# Reading a nanobody interface on a stress-response A/B barrel protein

The target is a stress-response A/B barrel domain-containing protein. The site lies mostly on helices, with neighboring strands and loops contributing.

Target sequence: MMIARWSIEAKFGHKPEVVAEMQRWLREIGSQVGWTPERVRLLNGSIGARESTIQSEVEIADLAELDAVWRKLGSLDAHAAWSRALEPHVVSGTQRWDIFRVIG

Starting nanobody: QVKLQESGGGLVQPGESLTLSCAVSVRLEDLILNGWYRQAPGKQREMVASIILPEIIVYLDSVKGRFTVSRDNTKNTVKLQMNSLKPEDTAIYYCNALEQKLGRFTGYWGQGTQVTVSS

Numbering is sequential along each chain, not by an antibody scheme. All structures and outcomes here are predictions, untested by experiment. Every change is in the binder, and each mutant is made from and compared with the working design, the best so far.

## Leucine 33 to arginine

Leu33, in CDR1, touches the target's Asp67, Trp70 and Arg71. Does arginine send predicted binding up, down or nowhere?

Down, and the change is dropped. The mutant has no reliable modelled position on the target. A positive charge near the target's Arg71 may be unwelcome.

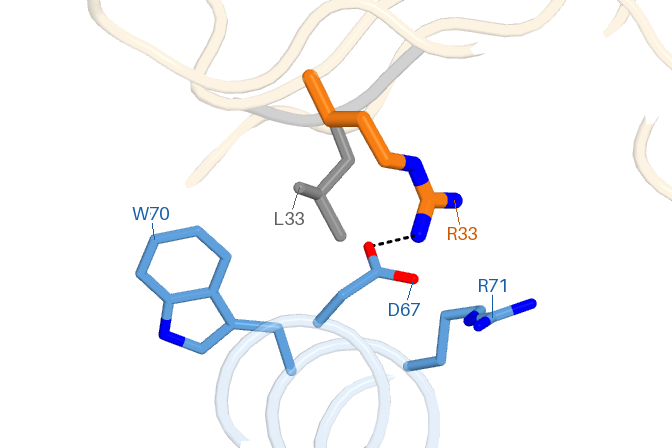
Leucine 33 to arginine near Asp67, Trp70 and Arg71, with the old side chain gray, the new one orange and target residues blue. Each close-up shows one of several predicted models, with close polar atoms joined by dashes; only those that persist from model to model count as bonds in the text.

## Glycine 103 to leucine

Gly103, in CDR3, makes backbone hydrogen bonds to the target's His79 and Gln95. How does leucine alter predicted binding?

It boosts it, and the change is kept. Leu103 rests against the target's Ser83, Leu86, Glu87 and Gln95, and its backbone bonds to Ser83. Filling space that glycine left empty probably outweighs some lost neighboring contacts.

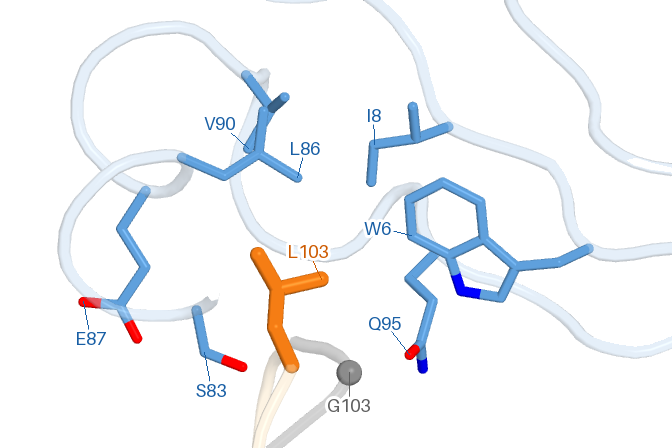
Glycine 103 to leucine, with the target's Ser83, Leu86, Glu87 and Gln95.

## Leucine 102 to glutamine, phenylalanine 105 to valine

In CDR3, Leu102's backbone bonds to the target's Gln95, while Phe105 touches Trp70 and Leu73. Does this pair enhance predicted binding?

No, it reduces it. Gln102 hydrogen-bonds to the target's Ser92, and Val105 meets Gly74 and His79 instead of its old partners. Losing the ring may be costly, but either change could be responsible.

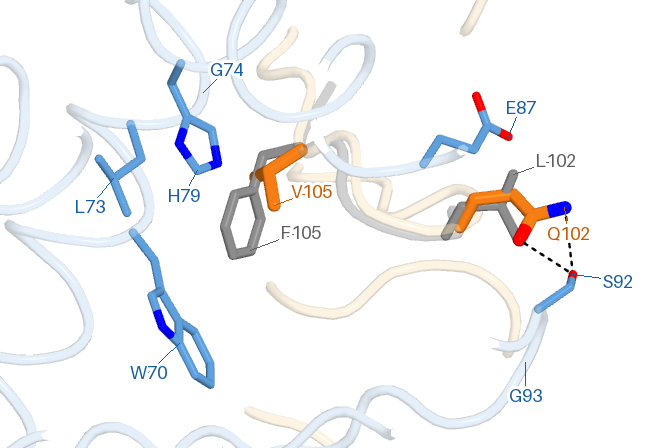
Leucine 102 to glutamine and phenylalanine 105 to valine, with the target's Trp70, Leu73, His79 and Ser92.

## Leucine 98 to tryptophan

Leu98, in CDR3, lies against the target's Trp70 and Arg71. Is the mutant predicted to outperform the working design?

No, it falls far short. No dependable binding arrangement emerges, perhaps because tryptophan is too bulky for this spot.

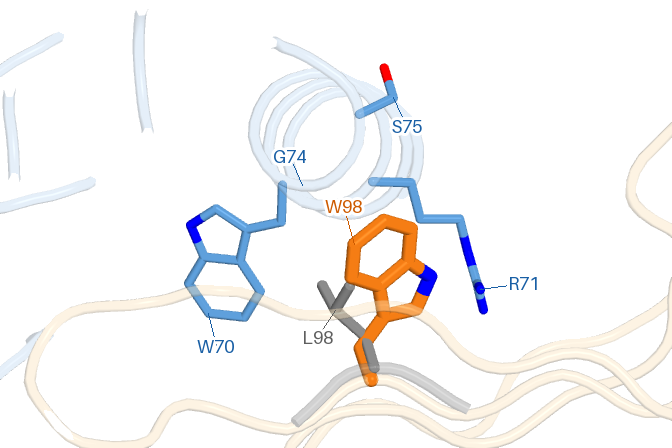
Leucine 98 to tryptophan, overlaid on the earlier design's pose near the target's Trp70 and Arg71.

## Leucine 98 to histidine, leucine 103 to isoleucine

Leu98 touches the target's Trp70 and Arg71; Leu103 touches Ser83, Leu86, Glu87 and Gln95. Is predicted binding up, down or flat?

Far down. Again the binder cannot be placed with confidence. Both replacements tried at 98 bring rings, which may fit poorly, though isoleucine could share the blame.

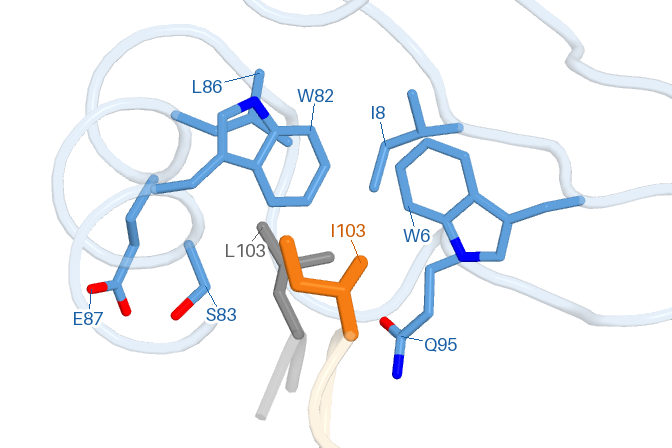
Leucine 103 to isoleucine, with the target's Ser83, Leu86, Glu87 and Gln95.

## Glutamine 100 to tyrosine

Gln100, in CDR3, hydrogen-bonds to the target's Gln95. What does tyrosine do to predicted binding?

It strengthens it, and this mutant becomes the working design. Tyr100 lies against the target's Gln95 and Trp97 and hydrogen-bonds to Trp6. A ring with a polar tip seems to suit these tryptophans, although backbone bonds from binder residues 102 and 103 disappear.

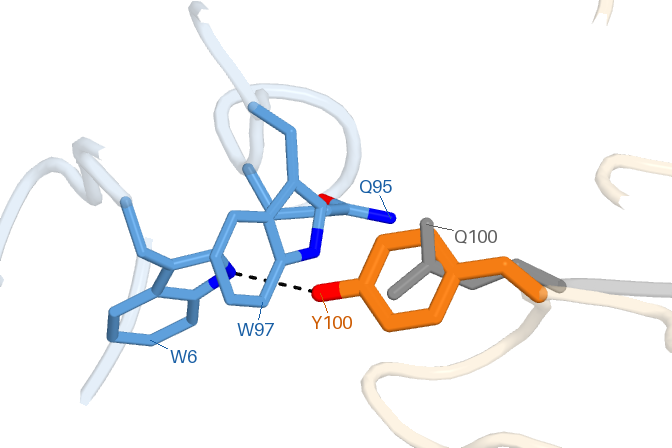
Glutamine 100 to tyrosine, with the target's Trp6, Gln95 and Trp97.

## Isoleucine 56 to aspartate, valine 58 to leucine

In CDR2, Ile56 grazes the target's Leu63, and Val58 touches Leu63 and Ala64. Do these changes enhance predicted binding?

Yes, and both are carried forward. Asp56 touches the target's Leu63 and forms a salt bridge with Arg101, while Leu58 reaches Ala64 and Asp67. Either the charge pairing or the longer side chain could explain the gain.

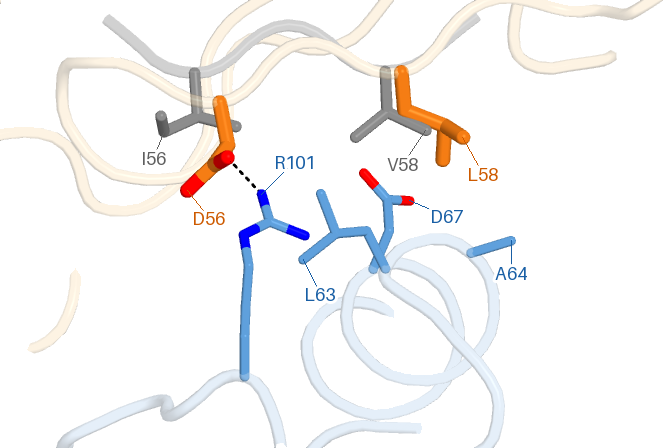
Isoleucine 56 to aspartate and valine 58 to leucine, with the target's Leu63, Ala64, Asp67 and Arg101.

## Asparagine 96 to glycine, phenylalanine 105 to asparagine

Asn96, in CDR3, hydrogen-bonds to the target's Arg71. Phe105 now touches Trp70, Leu73, Gly74, His79 and Trp97. Is this mutant expected to beat the working design?

No, it does far worse. Gly96 only brushes the target's Arg71, and Asn105 touches Leu73 and bonds to Trp70's backbone. A hydrogen bond and broad ring contact vanish together, so their costs cannot be separated here.

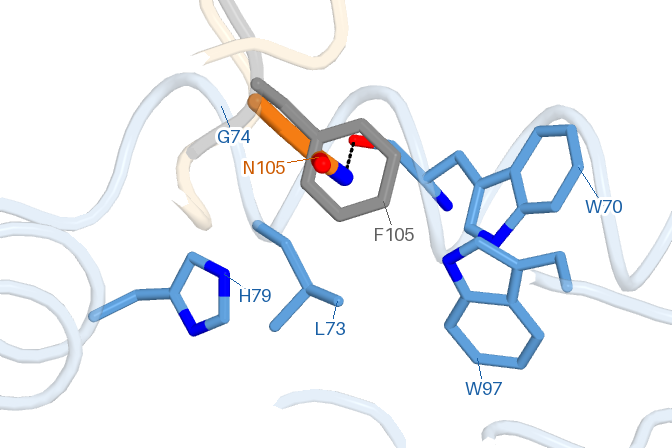
Phenylalanine 105 to asparagine, with the target's Trp70, Leu73, Gly74, His79 and Trp97.

## Isoleucine 32 to proline, leucine 102 to threonine

Ile32, in CDR1, touches the target's Trp70, while Leu102 skims Ser83, Glu87 and Gln95. Does predicted binding rise, fall or hold?

It falls sharply. Thr102's backbone bonds to the target's Gln95, but Pro32 makes no lasting contact, and the binder's Leu33 loses Asp67 and Arg71. Proline may distort CDR1, though it is not tested alone.

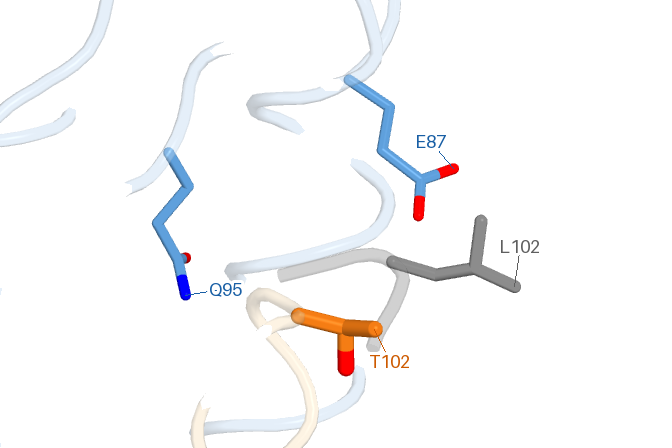
Leucine 102 to threonine, with the target's Glu87 and Gln95.

## Isoleucine 32 to leucine, threonine 106 to lysine

Ile32 lies against the target's Trp70; Thr106, in CDR3, has no stable target contact. How does this pair affect predicted binding?

It erodes it. Leu32 still touches the target's Trp70, and Lys106 stays unengaged, so the contacts do not explain the loss.

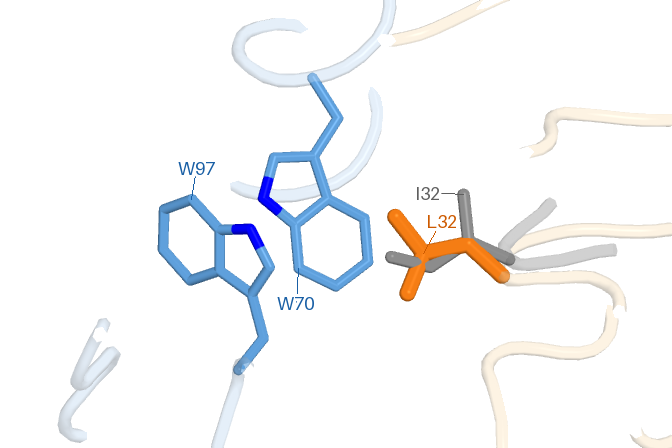
Isoleucine 32 to leucine, with the target's Trp70 and Trp97.

## Leucine 33 to aspartate, phenylalanine 105 to methionine

Leu33 touches the target's Asp67, Trp70 and Arg71, and Phe105 spans Trp70, Leu73, Gly74, His79 and Trp97. Does the mutant enhance predicted binding?

No, it greatly reduces it. Asp33 forms a salt bridge with the target's Arg71 but sits near the like-charged Asp67, and the binder's Ser50 loses its bonds to both. Met105 gives up His79 and Trp97. Charge repulsion and reduced packing may each contribute.

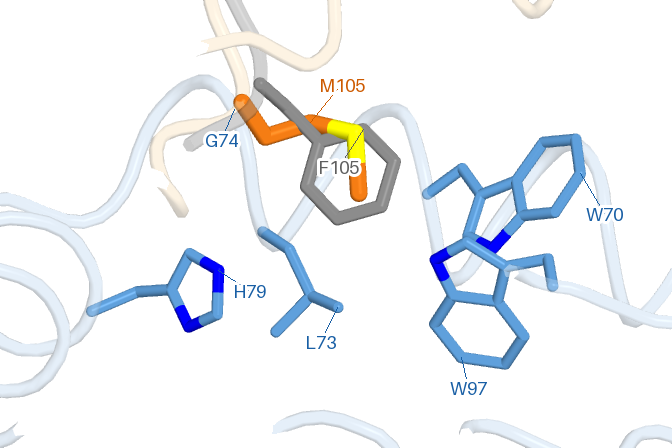
Phenylalanine 105 to methionine, with the target's Trp70, Leu73, Gly74, His79 and Trp97.

## Leucine 33 to phenylalanine, tyrosine 100 to isoleucine

Leu33 meets the target's Asp67, Trp70 and Arg71. Tyr100 bonds to Trp6 and touches Gln95 and Trp97. Is the mutant predicted to outperform the working design?

No, it trails badly. Phe33 keeps only the target's Asp67, Ile100 trades its strand and loop partners for Trp70, and the binder's Ser50 loses its hydrogen bonds. Both positions probably suffer.

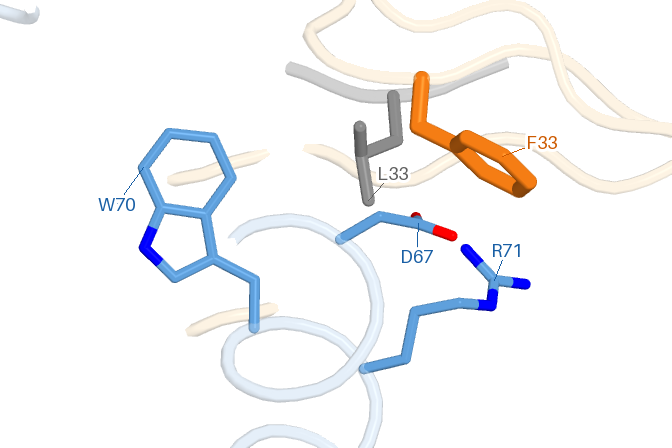
Leucine 33 to phenylalanine, with the target's Asp67, Trp70 and Arg71.

## Leucine 33 to phenylalanine

Now only Leu33 changes, beside the target's Asp67, Trp70 and Arg71. Up, down or flat for predicted binding?

Down. Phe33 touches the target's Asp67 and Trp70 but not Arg71, and the binder's Ser50 again loses its bonds, perhaps through crowding. The steeper fall of the previous pair suggests that replacing Tyr100 adds its own cost.

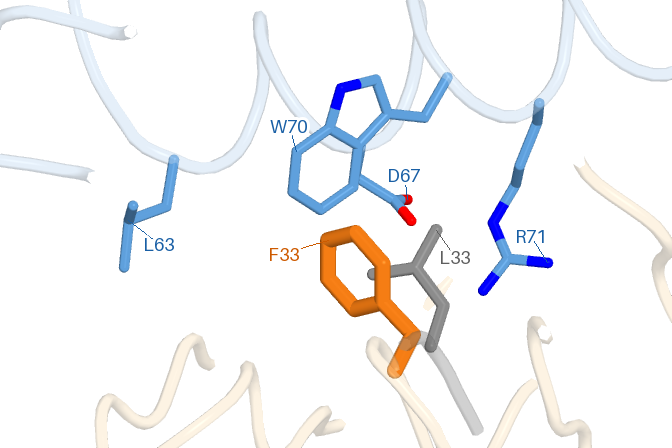
Leucine 33 to phenylalanine, with the target's Leu63, Asp67, Trp70 and Arg71.

## Phenylalanine 105 to asparagine

Phe105 contacts the target's Trp70, Leu73, Gly74, His79 and Trp97. What does asparagine alone do to predicted binding?

It weakens it severely. Asn105 touches the target's Leu73 and bonds to Trp70's backbone, apparently a poor trade for a ring in this largely nonpolar patch. This change could account for the earlier loss with Gly96, leaving glycine's effect unknown.

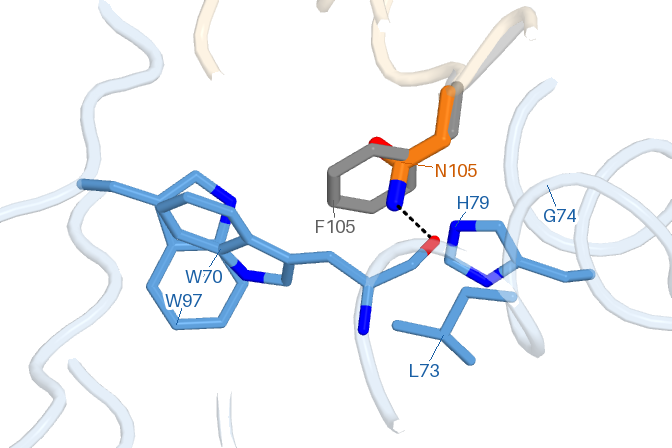
Phenylalanine 105 to asparagine, with the target's Trp70, Leu73, Gly74, His79 and Trp97.

## Leucine 103 to threonine

Leu103 rests against the target's Ser83, Leu86, Glu87 and Gln95. Does threonine enhance predicted binding?

No, it is about unaltered, and leucine stays. Thr103 touches the target's Trp6, Leu86 and Gln95, bonds to Ser83 and, through its backbone, to His79. These gains may offset losses such as the salt bridge from the binder's Arg104 to Glu87.

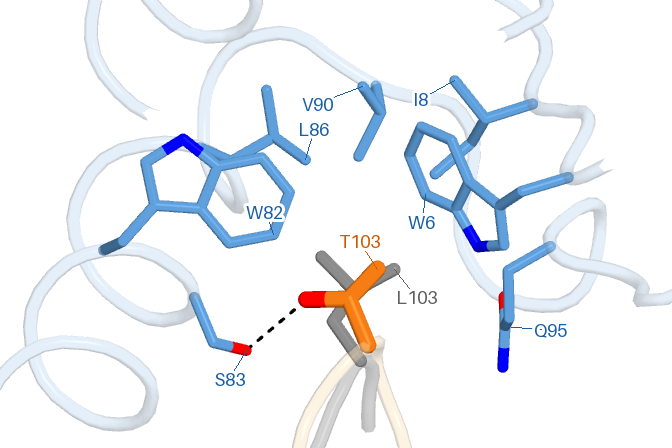
Leucine 103 to threonine, with the target's Trp6, Ser83, Leu86 and Gln95.

## Isoleucine 52 to proline, leucine 58 to phenylalanine

In CDR2, Ile52 touches the target's Leu63, and Leu58 touches Ala64 and Asp67. Is this mutant predicted to outperform the working design?

No, they perform about alike, and neither change is kept. Pro52 retains the target's Leu63, and Phe58 covers Asp62, Leu63 and Ala64. The binder's framework Tyr37 switches from Arg71 to Asp67, so gains and losses may cancel.

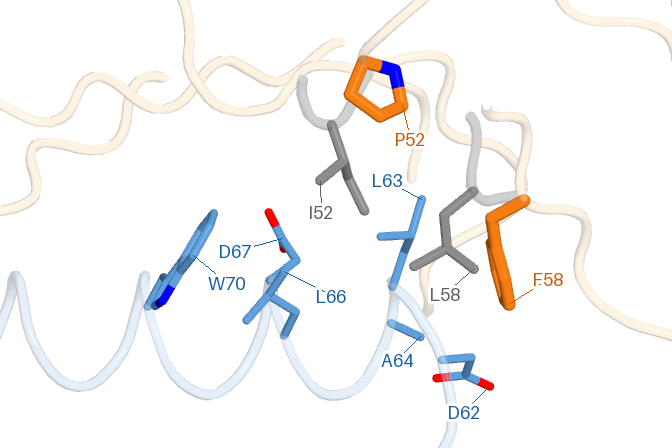
Isoleucine 52 to proline and leucine 58 to phenylalanine, with the target's Asp62, Leu63, Ala64 and Asp67.

## Leucine 58 to serine, tyrosine 100 to tryptophan

Leu58 touches the target's Ala64 and Asp67. Tyr100 bonds to Trp6 and lies against Gln95 and Trp97. Is predicted binding up, down or flat?

Well down. Ser58 scarcely reaches the target's Ala64. Trp100 touches Trp6, Gln95, Arg96 and Trp97 but lacks tyrosine's hydrogen bond. Either loss could matter.

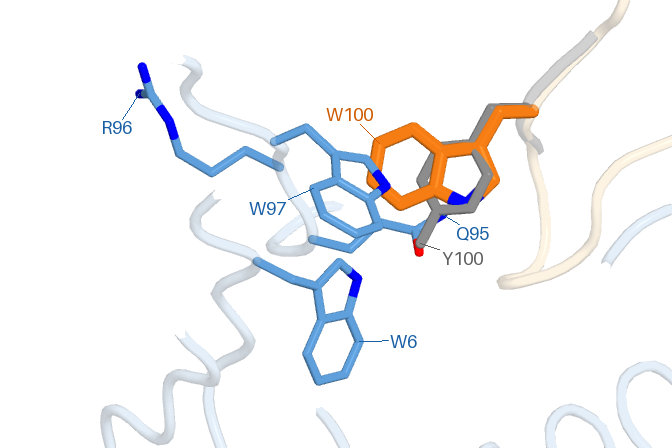
Tyrosine 100 to tryptophan, with the target's Trp6, Gln95, Arg96 and Trp97.

## Isoleucine 52 to phenylalanine, aspartate 56 to threonine

Ile52 and Asp56 both touch the target's Leu63, and Asp56 forms a salt bridge with Arg101. How does this pair alter predicted binding?

It boosts it, and both changes are kept. Phe52 spreads across the target's Leu63, Leu66, Asp67 and Trp70, while Thr56 just grazes Leu63. Broader packing plausibly explains the gain, though neither change is isolated. The salt bridge appears dispensable here.

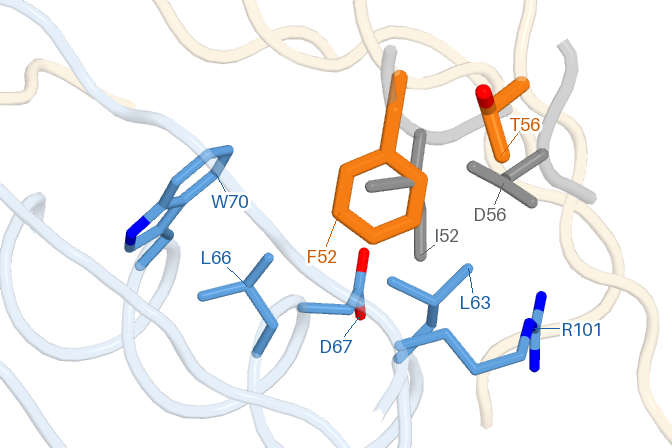
Isoleucine 52 to phenylalanine and aspartate 56 to threonine, with the target's Leu63, Leu66, Asp67, Trp70 and Arg101.

## What this target wants from a binder

That last mutant is the best overall, with a confidently modelled interface and far better predicted binding than the start. It carries Phe52, Thr56, Leu58, Tyr100 and Leu103.

Final nanobody: QVKLQESGGGLVQPGESLTLSCAVSVRLEDLILNGWYRQAPGKQREMVASIFLPETILYLDSVKGRFTVSRDNTKNTVKLQMNSLKPEDTAIYYCNALEYKLLRFTGYWGQGTQVTVSS

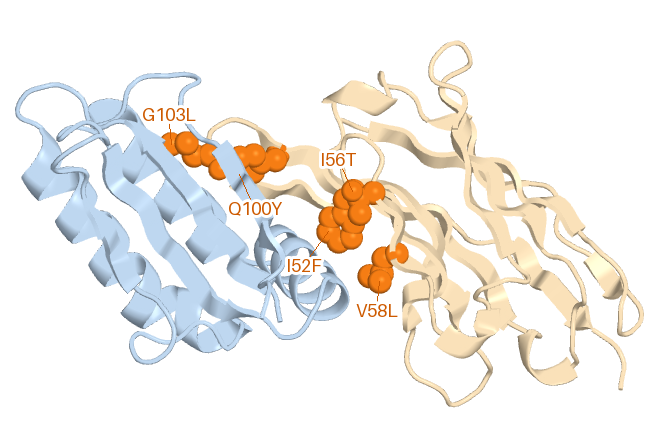
The final complex, with the target pale blue, the binder pale orange and side chains that differ from the start as orange spheres.

The predictions favor nonpolar side chains around the target's Trp70: the binder's Ile32, Leu33, Phe52, Leu98 and Phe105. Shape seems to matter, with leucine preferred at 33 and 98 and an aromatic ring at 105. Beside them, the binder's Tyr37, Ser50 and Asn96 supply hydrogen bonds to the target's Asp67 or Arg71.

Elsewhere, the predictions favor tyrosine at binder position 100, facing the target's Trp6 and Trp97, and leucine or threonine rather than glycine at 103. A sizeable nonpolar residue at 58 appears to suit the target's Leu63 and Ala64, though that evidence comes from paired changes.

They argue against charge or a ring at binder position 33, tryptophan at 98 and a small polar residue at 105. Proline at 32 is also suspect.